The binder covers a largely helical surface of the ribonuclease VapC from a Spirochaetaceae bacterium. Leucine, methionine and tryptophan side chains give this surface a nonpolar middle, bordered by a proline-rich loop and several charged residues. The binder, a 65-residue miniprotein, lays its first helix across the patch, with further contacts from the preceding loop and a second helix.

Target sequence: MILLDTCVISEAMRPDPSPQVMAWLDSIPENRVFLPVIVLGELRKGVDRLDRGTRRVALDLWLEQLRERFRRRILVVDEETALTWGFLNARLERKGQRMPAIDSLIAACALRHNALLATRNTADYAPGGVELVNPWI

Starting binder sequence: RRDGPGPWDLFFELMTLELKAAAKEFLKHVMEGDLDTAEGYFREMQEILRHMDKGLKIHKAQLAQ

Predicted starting complex, target first:
């Protein structure tokens, strides 16, 4: 199970996506690729921040298509994930460490499902004890 | 589908949706006589096609290994 951070799925939204990241994604069977539900929220926010225009229209439709494509591969913040999040944050506080709130929810999702987290921002996740891969390097 | 959906499918889906939106705006402004605005959307379509062409070349090269 491979969990994508927002930056990874957003690479496919770019007009000039990194060939290396796209090849890495393409090497993985789609049924092994999952999205945290909070990543959909970050994508929705990014679309809603755009001014009216052709790109916003396209992204509205594209996000709906993405939701359908990942329908059974979106990981919700269920009871077990929320408990994992609480455990993670208490552990970090004992060590005098912090993780941004959205990142800690994604990290908890990865821990709860024993998933490998793909992200460009490995430093932000390093305190969380999550297995990480950076497709850019 | 060949091997199921992939990241390039997501890319081309978005580029195609953008192209469709730009083409609709282009035609609308041509019919309204606002040819300067229509030209702007035509140039946007040209840029989208340029990105799609580059993406297609990269994807073809990656499939050929």
């Amino acid at each position: 199970m491979i969990l994508l951070d927002t930056c990874v799925i957003s690479e496919a939204m770019r007009p000039d996506p990194s060939p290396q990241v796209m090849a890495w994604l393409d090497s993985i069977p789609e049924n092994r690729v999952f999205l945290p539900v909070i990543v959909l929220g970050e994508l929705r926010k990014g679309v809603d921040r755009l001014d009216r225009g052709t790109r916003r229209v396209a992204l509205d439709l594209w996000l709906e298509q993405l939701r359908e494509r990942f329908r059974r591969r979106i990981l919700v913040v269920d009871e077990e994930t929320a408990l994992t999040w609480g455990f993670l944050n208490a552990r970090l506080e004992r060590k005098g460490q912090r993780m941004p709130a959205i990142d800690s929810l994604i990290a908890a999702c990865a821990l709860r499902h024993n998933a490998l987290l793909a992200t460009r921002n490995t430093a932000d996740y390093a305190p969380g004890g999550v297995e990480l891969v950076n497709p850019w390097i | 589908r060949r091997d199921g959906p992939g990241p390039w499918d997501l890319f081309f889906e978005l580029m195609t949706l953008e192209l469709k939106a730009a083409a609709k705006e282009f035609l609308k402004h041509v019919m309204e006589g606002d040819l300067d605005t229509a030209e702007g959307y035509f140039r946007e379509m040209q840029e989208i096609l340029r990105h799609m062409d580059k993406g297609l070349k990269i994807h073809k090269a990656q499939l050929a290994q």

All structures, and all verdicts on whether binding rises, falls or holds, come from computation rather than measurement. Each round alters the parent, meaning the best binder so far.

## Round 1: positions 9, 22 and 41

The replacements are aspartate 9 to asparagine, alanine 22 to glutamate and tyrosine 41 to phenylalanine. In the parent, Asp9 grazes target Arg69, while Ala22 brushes target Thr54 and Tyr41 rests against it.

Together they are predicted to be harmless but no help, so the parent stays. Binder Glu22 gains a hydrogen bond to Thr54, but binder Glu44 loses its own and Phe41 makes little contact. The gains and losses may simply cancel.

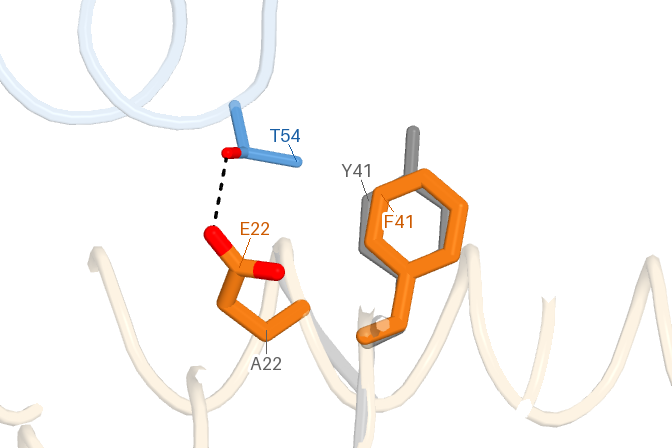
Alanine 22 to glutamate and tyrosine 41 to phenylalanine near target Thr54, with old side chains gray, new ones orange and target residues blue. Each close-up shows one of several predicted models, with close polar atoms joined by dashes; the description keeps to bonds found in a majority of the models.

## Round 2: positions 11, 25 and 41

This round changes phenylalanine 11 to leucine, glutamate 25 to aspartate and tyrosine 41 to phenylalanine. Phe11 lies against target Pro15 and Pro17. Tyr41 contacts target Thr54, which Glu25 only just reaches.

The variant underperforms severely in silico and is discarded. No reliable bound arrangement emerges, so contacts cannot explain the result. Since Phe41 is tolerated in round 1 and Glu25 is peripheral, loss of the aromatic ring at position 11 is the likeliest cause.

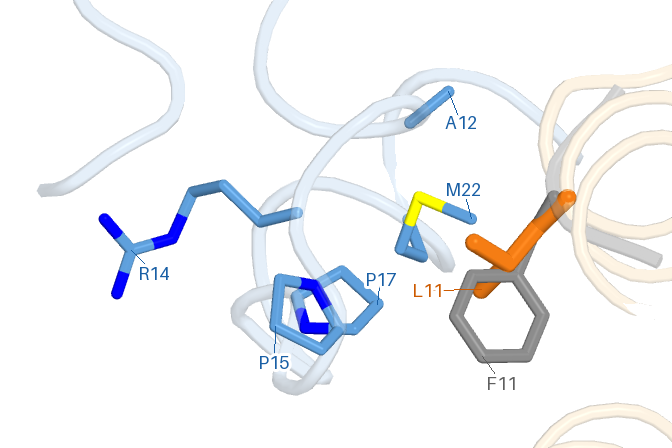
Phenylalanine 11 to leucine, overlaid on the parent's pose, near target Pro15, Pro17 and Met22.

## Round 3: position 10

The single replacement is leucine 10 to aspartate. Leu10 nestles against target Trp62, Leu66 and Arg69, and its backbone hydrogen-bonds to Trp62.

The result is a far poorer predicted binder, which cannot be placed on the target with confidence, and the parent stands. Aspartate probably fails because it removes nonpolar contact and brings a charge into a site where shedding water is costly.

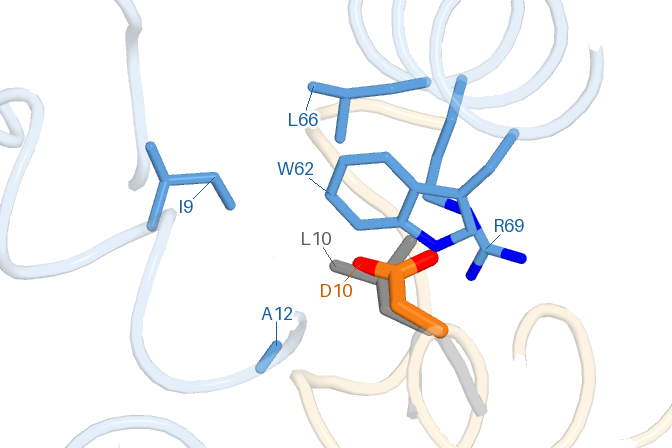
Leucine 10 to aspartate, overlaid on the parent's pose, near target Trp62, Leu66 and Arg69.

## Round 4: positions 7, 11 and 18

Three replacements come together: proline 7 to serine, phenylalanine 11 to tryptophan and glutamate 18 to methionine. Pro7 touches target Met22, Leu25 and Asp26, and Phe11 touches target Pro15 and Pro17. Glu18 contacts target Ala58 and forms a salt bridge with target Arg55.

This design outperforms the parent in silico and takes its place. Ser7 hydrogen-bonds to Asp26 and the backbone of Met22. Trp11 lies against target Ala12, Pro17 and Met22 and hydrogen-bonds to the backbone of target Arg14, which a phenylalanine ring cannot do. Met18 keeps the Ala58 contact but gives up the salt bridge. The new hydrogen bonds plausibly outweigh that loss, although no one replacement can be credited.

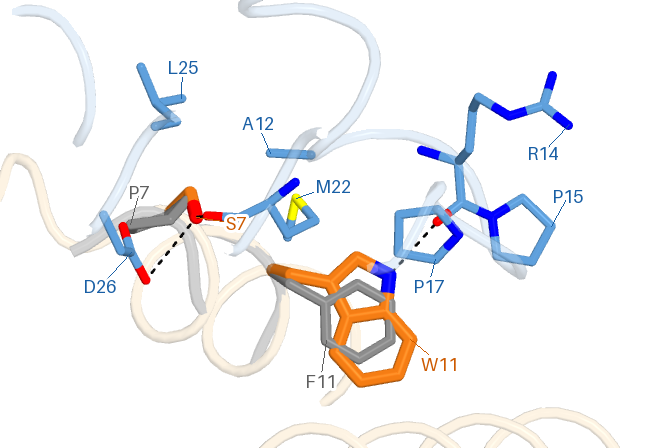
Proline 7 to serine and phenylalanine 11 to tryptophan, with target Arg14, Pro17, Met22 and Asp26.

## Round 5: positions 8, 51 and 58

The changes are tryptophan 8 to isoleucine, histidine 51 to methionine and isoleucine 58 to valine. Trp8 covers target Pro17 and Met22, His51 touches target Pro15 and hydrogen-bonds to its backbone, and Ile58 meets target Pro19.

The set is predicted to be very harmful and is dropped. Met51 and Val58 still touch their prolines, though the histidine's hydrogen bond is gone. Ile8 makes only a backbone hydrogen bond to target Asp26, and binder Trp11 loses target Ala12. Removing the broad ring at position 8 may well do most of the damage.

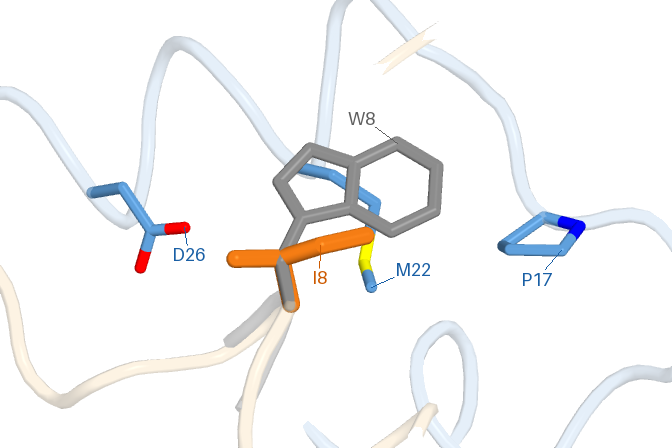
Tryptophan 8 to isoleucine beside target Pro17, Met22 and Asp26.

## Round 6: position 4

In the binder's leading loop, the replacement is glycine 4 to arginine. Gly4 skims target Asp26, Ile28, Pro29 and Glu30.

Predicted binding is about level, and glycine stays. Arg4 hydrogen-bonds to the backbone of Asp26, but binder Gly6 loses its bond to that residue and binder Pro5 leaves target Leu25 and Val33. The loop appears to trade one hold for another.

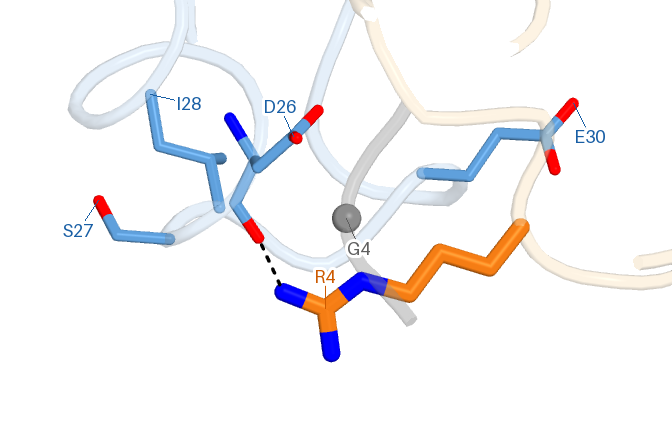
Glycine 4 to arginine, with the parent overlaid on the new pose, near target Asp26, Ile28 and Glu30.

## Round 7: position 5

Next comes proline 5 to phenylalanine. Pro5 sits against target Leu25 and Val33, with a backbone hydrogen bond to target Arg69.

The variant is a better predicted binder and becomes the parent. Phe5 keeps those contacts and also reaches target Ile9 and Phe70. New main-chain hydrogen bonds join Phe5 to target Ile28 and binder Asp3 to target Glu30. The ring seems to fill a nonpolar pocket more completely, and replacing proline also supplies a backbone NH that can pair with the target.

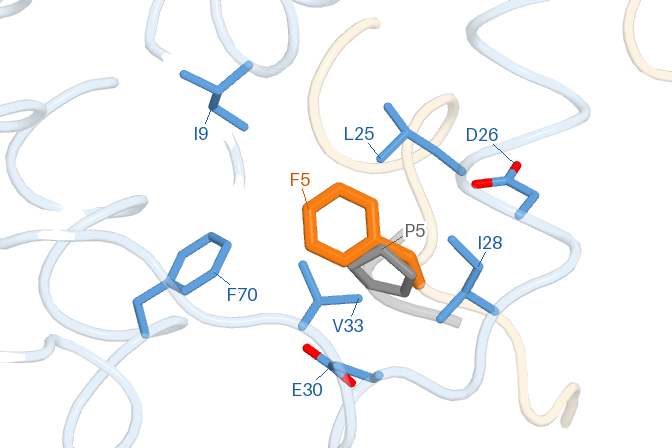
Proline 5 to phenylalanine among target Ile9, Leu25, Val33 and Phe70.

## Round 8: position 13

This round takes glutamate 13 to methionine. In the parent, Glu13 has only glancing contact with target Trp62, Gln65 and Arg69.

The replacement is neutral in silico and is not kept. Met13 settles against Trp62 and Gln65, but this spot may be too exposed for extra packing to count.

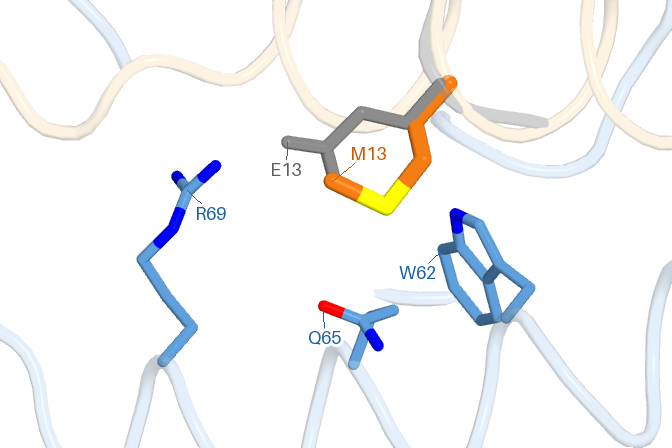
Glutamate 13 to methionine beside target Trp62, Gln65 and Arg69.

## Round 9: positions 4, 7 and 8

The replacements are glycine 4 to glutamate, serine 7 to tryptophan and tryptophan 8 to tyrosine. Gly4 lightly touches the target around Pro29. Ser7 hydrogen-bonds to target Met22 and Asp26, and Trp8 covers target Pro17 and Met22.

The combination underperforms in silico and is set aside. Glu4 makes little contact, and Tyr8 loses Pro17. Trp7 reaches target Leu4, Ala12 and Phe70 but lacks serine's side-chain hydrogen bonds, while binder Phe5 loses target Ile9 and Leu25. The large rings at positions 5 and 7 may be competing for one pocket.

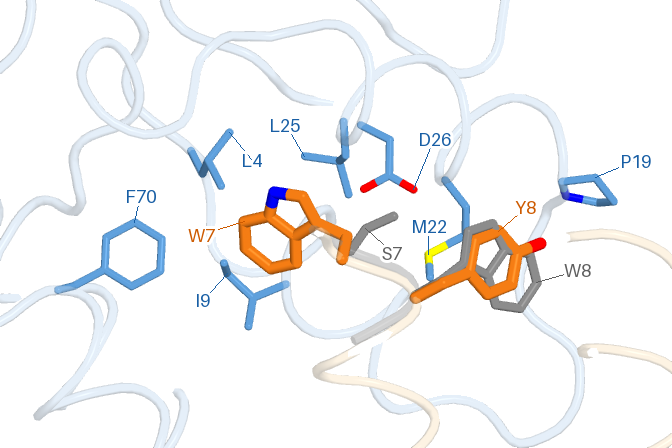
Serine 7 to tryptophan and tryptophan 8 to tyrosine, with target Leu4, Met22, Leu25 and Phe70.

## Round 10: position 5

Changing phenylalanine 5 to tyrosine adds one hydroxyl to the ring that sits among target Ile9, Leu25, Val33 and Phe70.

The addition is predicted to be harmful, so phenylalanine remains. Tyr5 touches the same four residues but loses the backbone hydrogen bond to target Arg69. A likely cost is the burial of a polar group among nonpolar side chains.

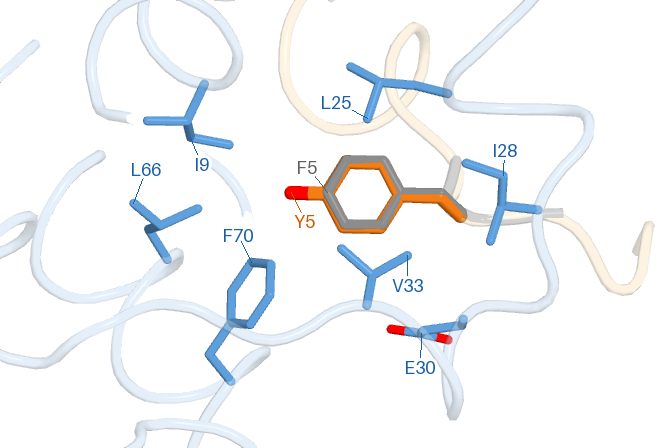
Phenylalanine 5 to tyrosine among target Ile9, Leu25, Val33 and Phe70.

## Round 11: positions 9, 14 and 58

Here the changes are aspartate 9 to glutamate, leucine 14 to methionine and isoleucine 58 to valine. In this parent, Asp9 forms a salt bridge with target Arg69. Leu14 contacts target Met13, Ala58, Leu59 and Trp62, and Ile58 meets target Pro19.

A poorer predicted binder results, and the parent is retained. The salt bridge and the Pro19 contact survive, but Met14 loses Ala58. Branched leucine may fit better than flexible methionine, although Val58, also present in round 5, could share the blame, as could Glu9.

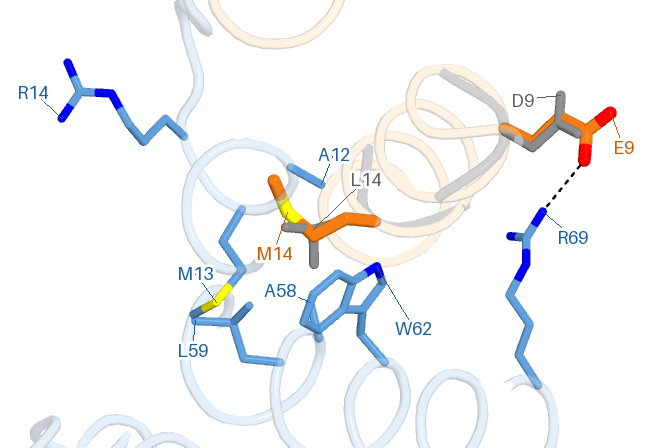
Leucine 14 to methionine and aspartate 9 to glutamate, with target Met13, Ala58, Trp62 and Arg69.

## Round 12: position 22

The replacement is alanine 22 to histidine, at a position that scarcely reaches target Thr54.

It proves harmless in silico but brings no advantage, and alanine stays. His22 touches Thr54 and hydrogen-bonds to it, while binder Glu44 loses its bond. As in round 1, the threonine seems merely to change partners.

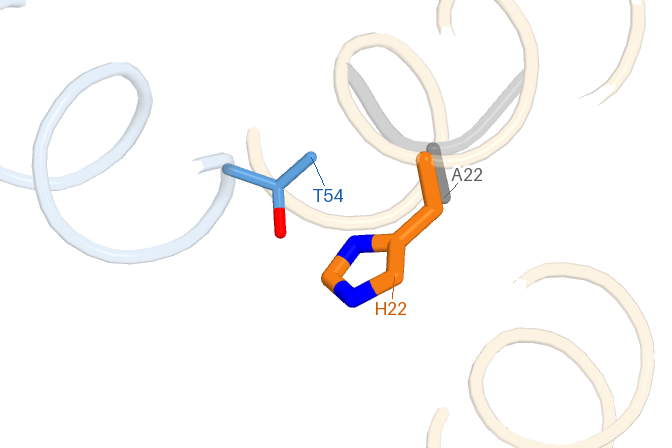
Alanine 22 to histidine beside target Thr54.

## Round 13: position 2

This round changes arginine 2 to tyrosine. Arg2 has no lasting contact with the target.

The variant performs about as well as the parent in silico and is not adopted. Tyr2 only brushes target Asp26, probably too lightly to matter.

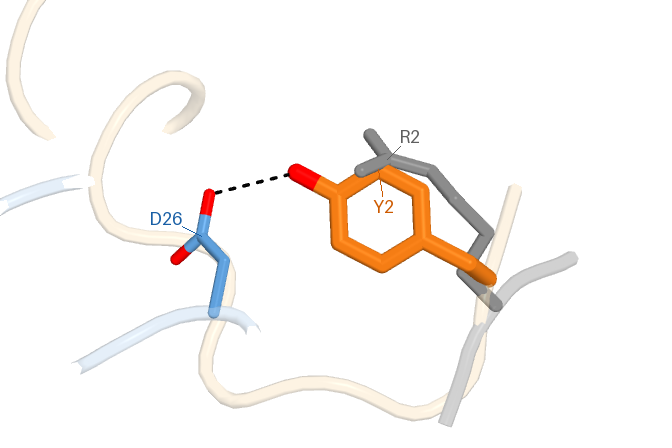
Arginine 2 to tyrosine near target Asp26.

## Round 14: position 3

The replacement is aspartate 3 to glutamate. Asp3 shares a main-chain hydrogen bond with target Glu30.

Predicted binding hardly moves, and the parent stands. That bond disappears, as does the one from binder Phe5 to target Arg69, but binder Arg2 gains a salt bridge with Glu30 that may compensate.

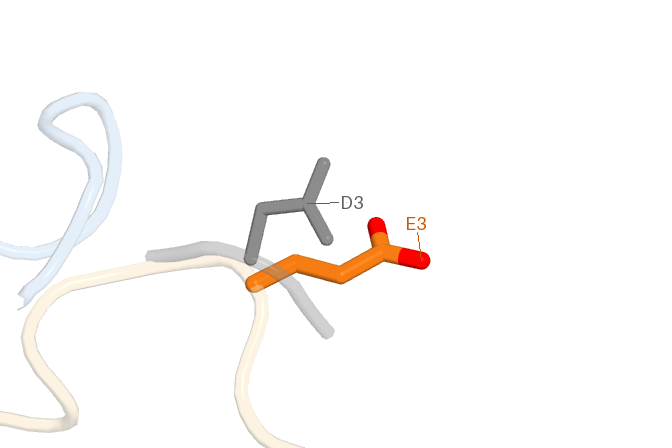
Aspartate 3 to glutamate, with no target residue near enough to be drawn.

## Round 15: position 51

On the second helix, the change is histidine 51 to arginine. His51 leans on target Pro15.

The replacement is predicted to be neutral and is not carried forward. Arg51 touches the same proline, suggesting that this contact does not require a ring.

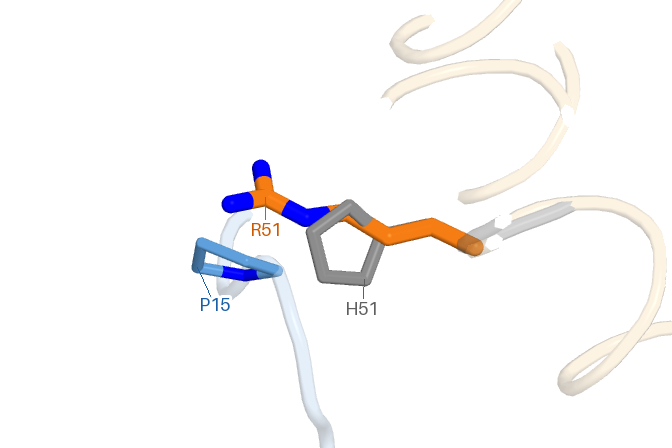
Histidine 51 to arginine beside target Pro15.

## Round 16: positions 6, 9 and 22

The replacements are glycine 6 to tyrosine, aspartate 9 to serine and alanine 22 to glycine. The backbone of Gly6 hydrogen-bonds to target Asp26 and Arg69, Asp9 pairs with that same arginine, and Ala22 grazes target Thr54.

This variant underperforms in silico and is rejected. Tyr6 loses the Asp26 bond, Ser9 reduces the salt bridge to a hydrogen bond, and Gly22 stays marginal. Binder Phe5 loses target Ile9, and both it and binder Asp3 give up a backbone hydrogen bond. Glycine at position 6 may permit the loop shape that seats Phe5, though its effect is not isolated.

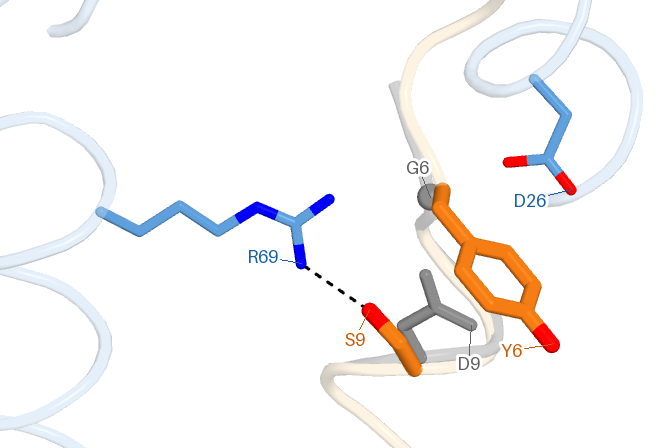
Glycine 6 to tyrosine and aspartate 9 to serine, with target Asp26 and Arg69.

## What the target wants

The best predicted binder is the design from round 7. It carries proline 5 to phenylalanine together with proline 7 to serine, phenylalanine 11 to tryptophan and glutamate 18 to methionine.

Final binder sequence: RRDGFGSWDLWFELMTLMLKAAAKEFLKHVMEGDLDTAEGYFREMQEILRHMDKGLKIHKAQLAQ

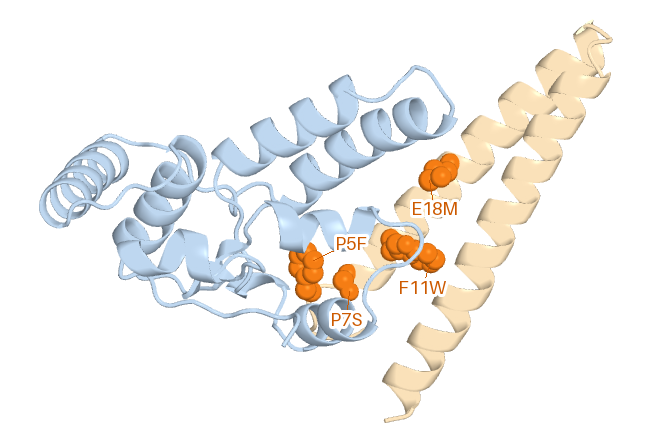
The final complex, with the target pale blue, the binder pale orange and side chains that differ from the start as orange spheres.

The predictions favor an interface carried by the binder's leading loop and first helix. Single replacements give the clearest guidance: a nonpolar aromatic ring at position 5, in the pocket of target Ile9, Leu25, Val33 and Phe70, and a nonpolar side chain such as leucine at position 10, against target Trp62 and Leu66. Grouped replacements suggest, less firmly, glycine at 6, a small hydrogen-bonding residue at 7, tryptophans at 8 and 11 against target Pro17 and Met22, and leucine at 14.

The predictions disfavor a ring hydroxyl at binder position 5 and a negative charge at 10, and probably also bulk at 6 or 7 and smaller side chains at 8 or 11. Positions 2, 3, 4, 13, 22 and 51 each accept a single replacement without predicted gain, so extra contacts at the rim appear to be worth less than a close fit to the nonpolar middle.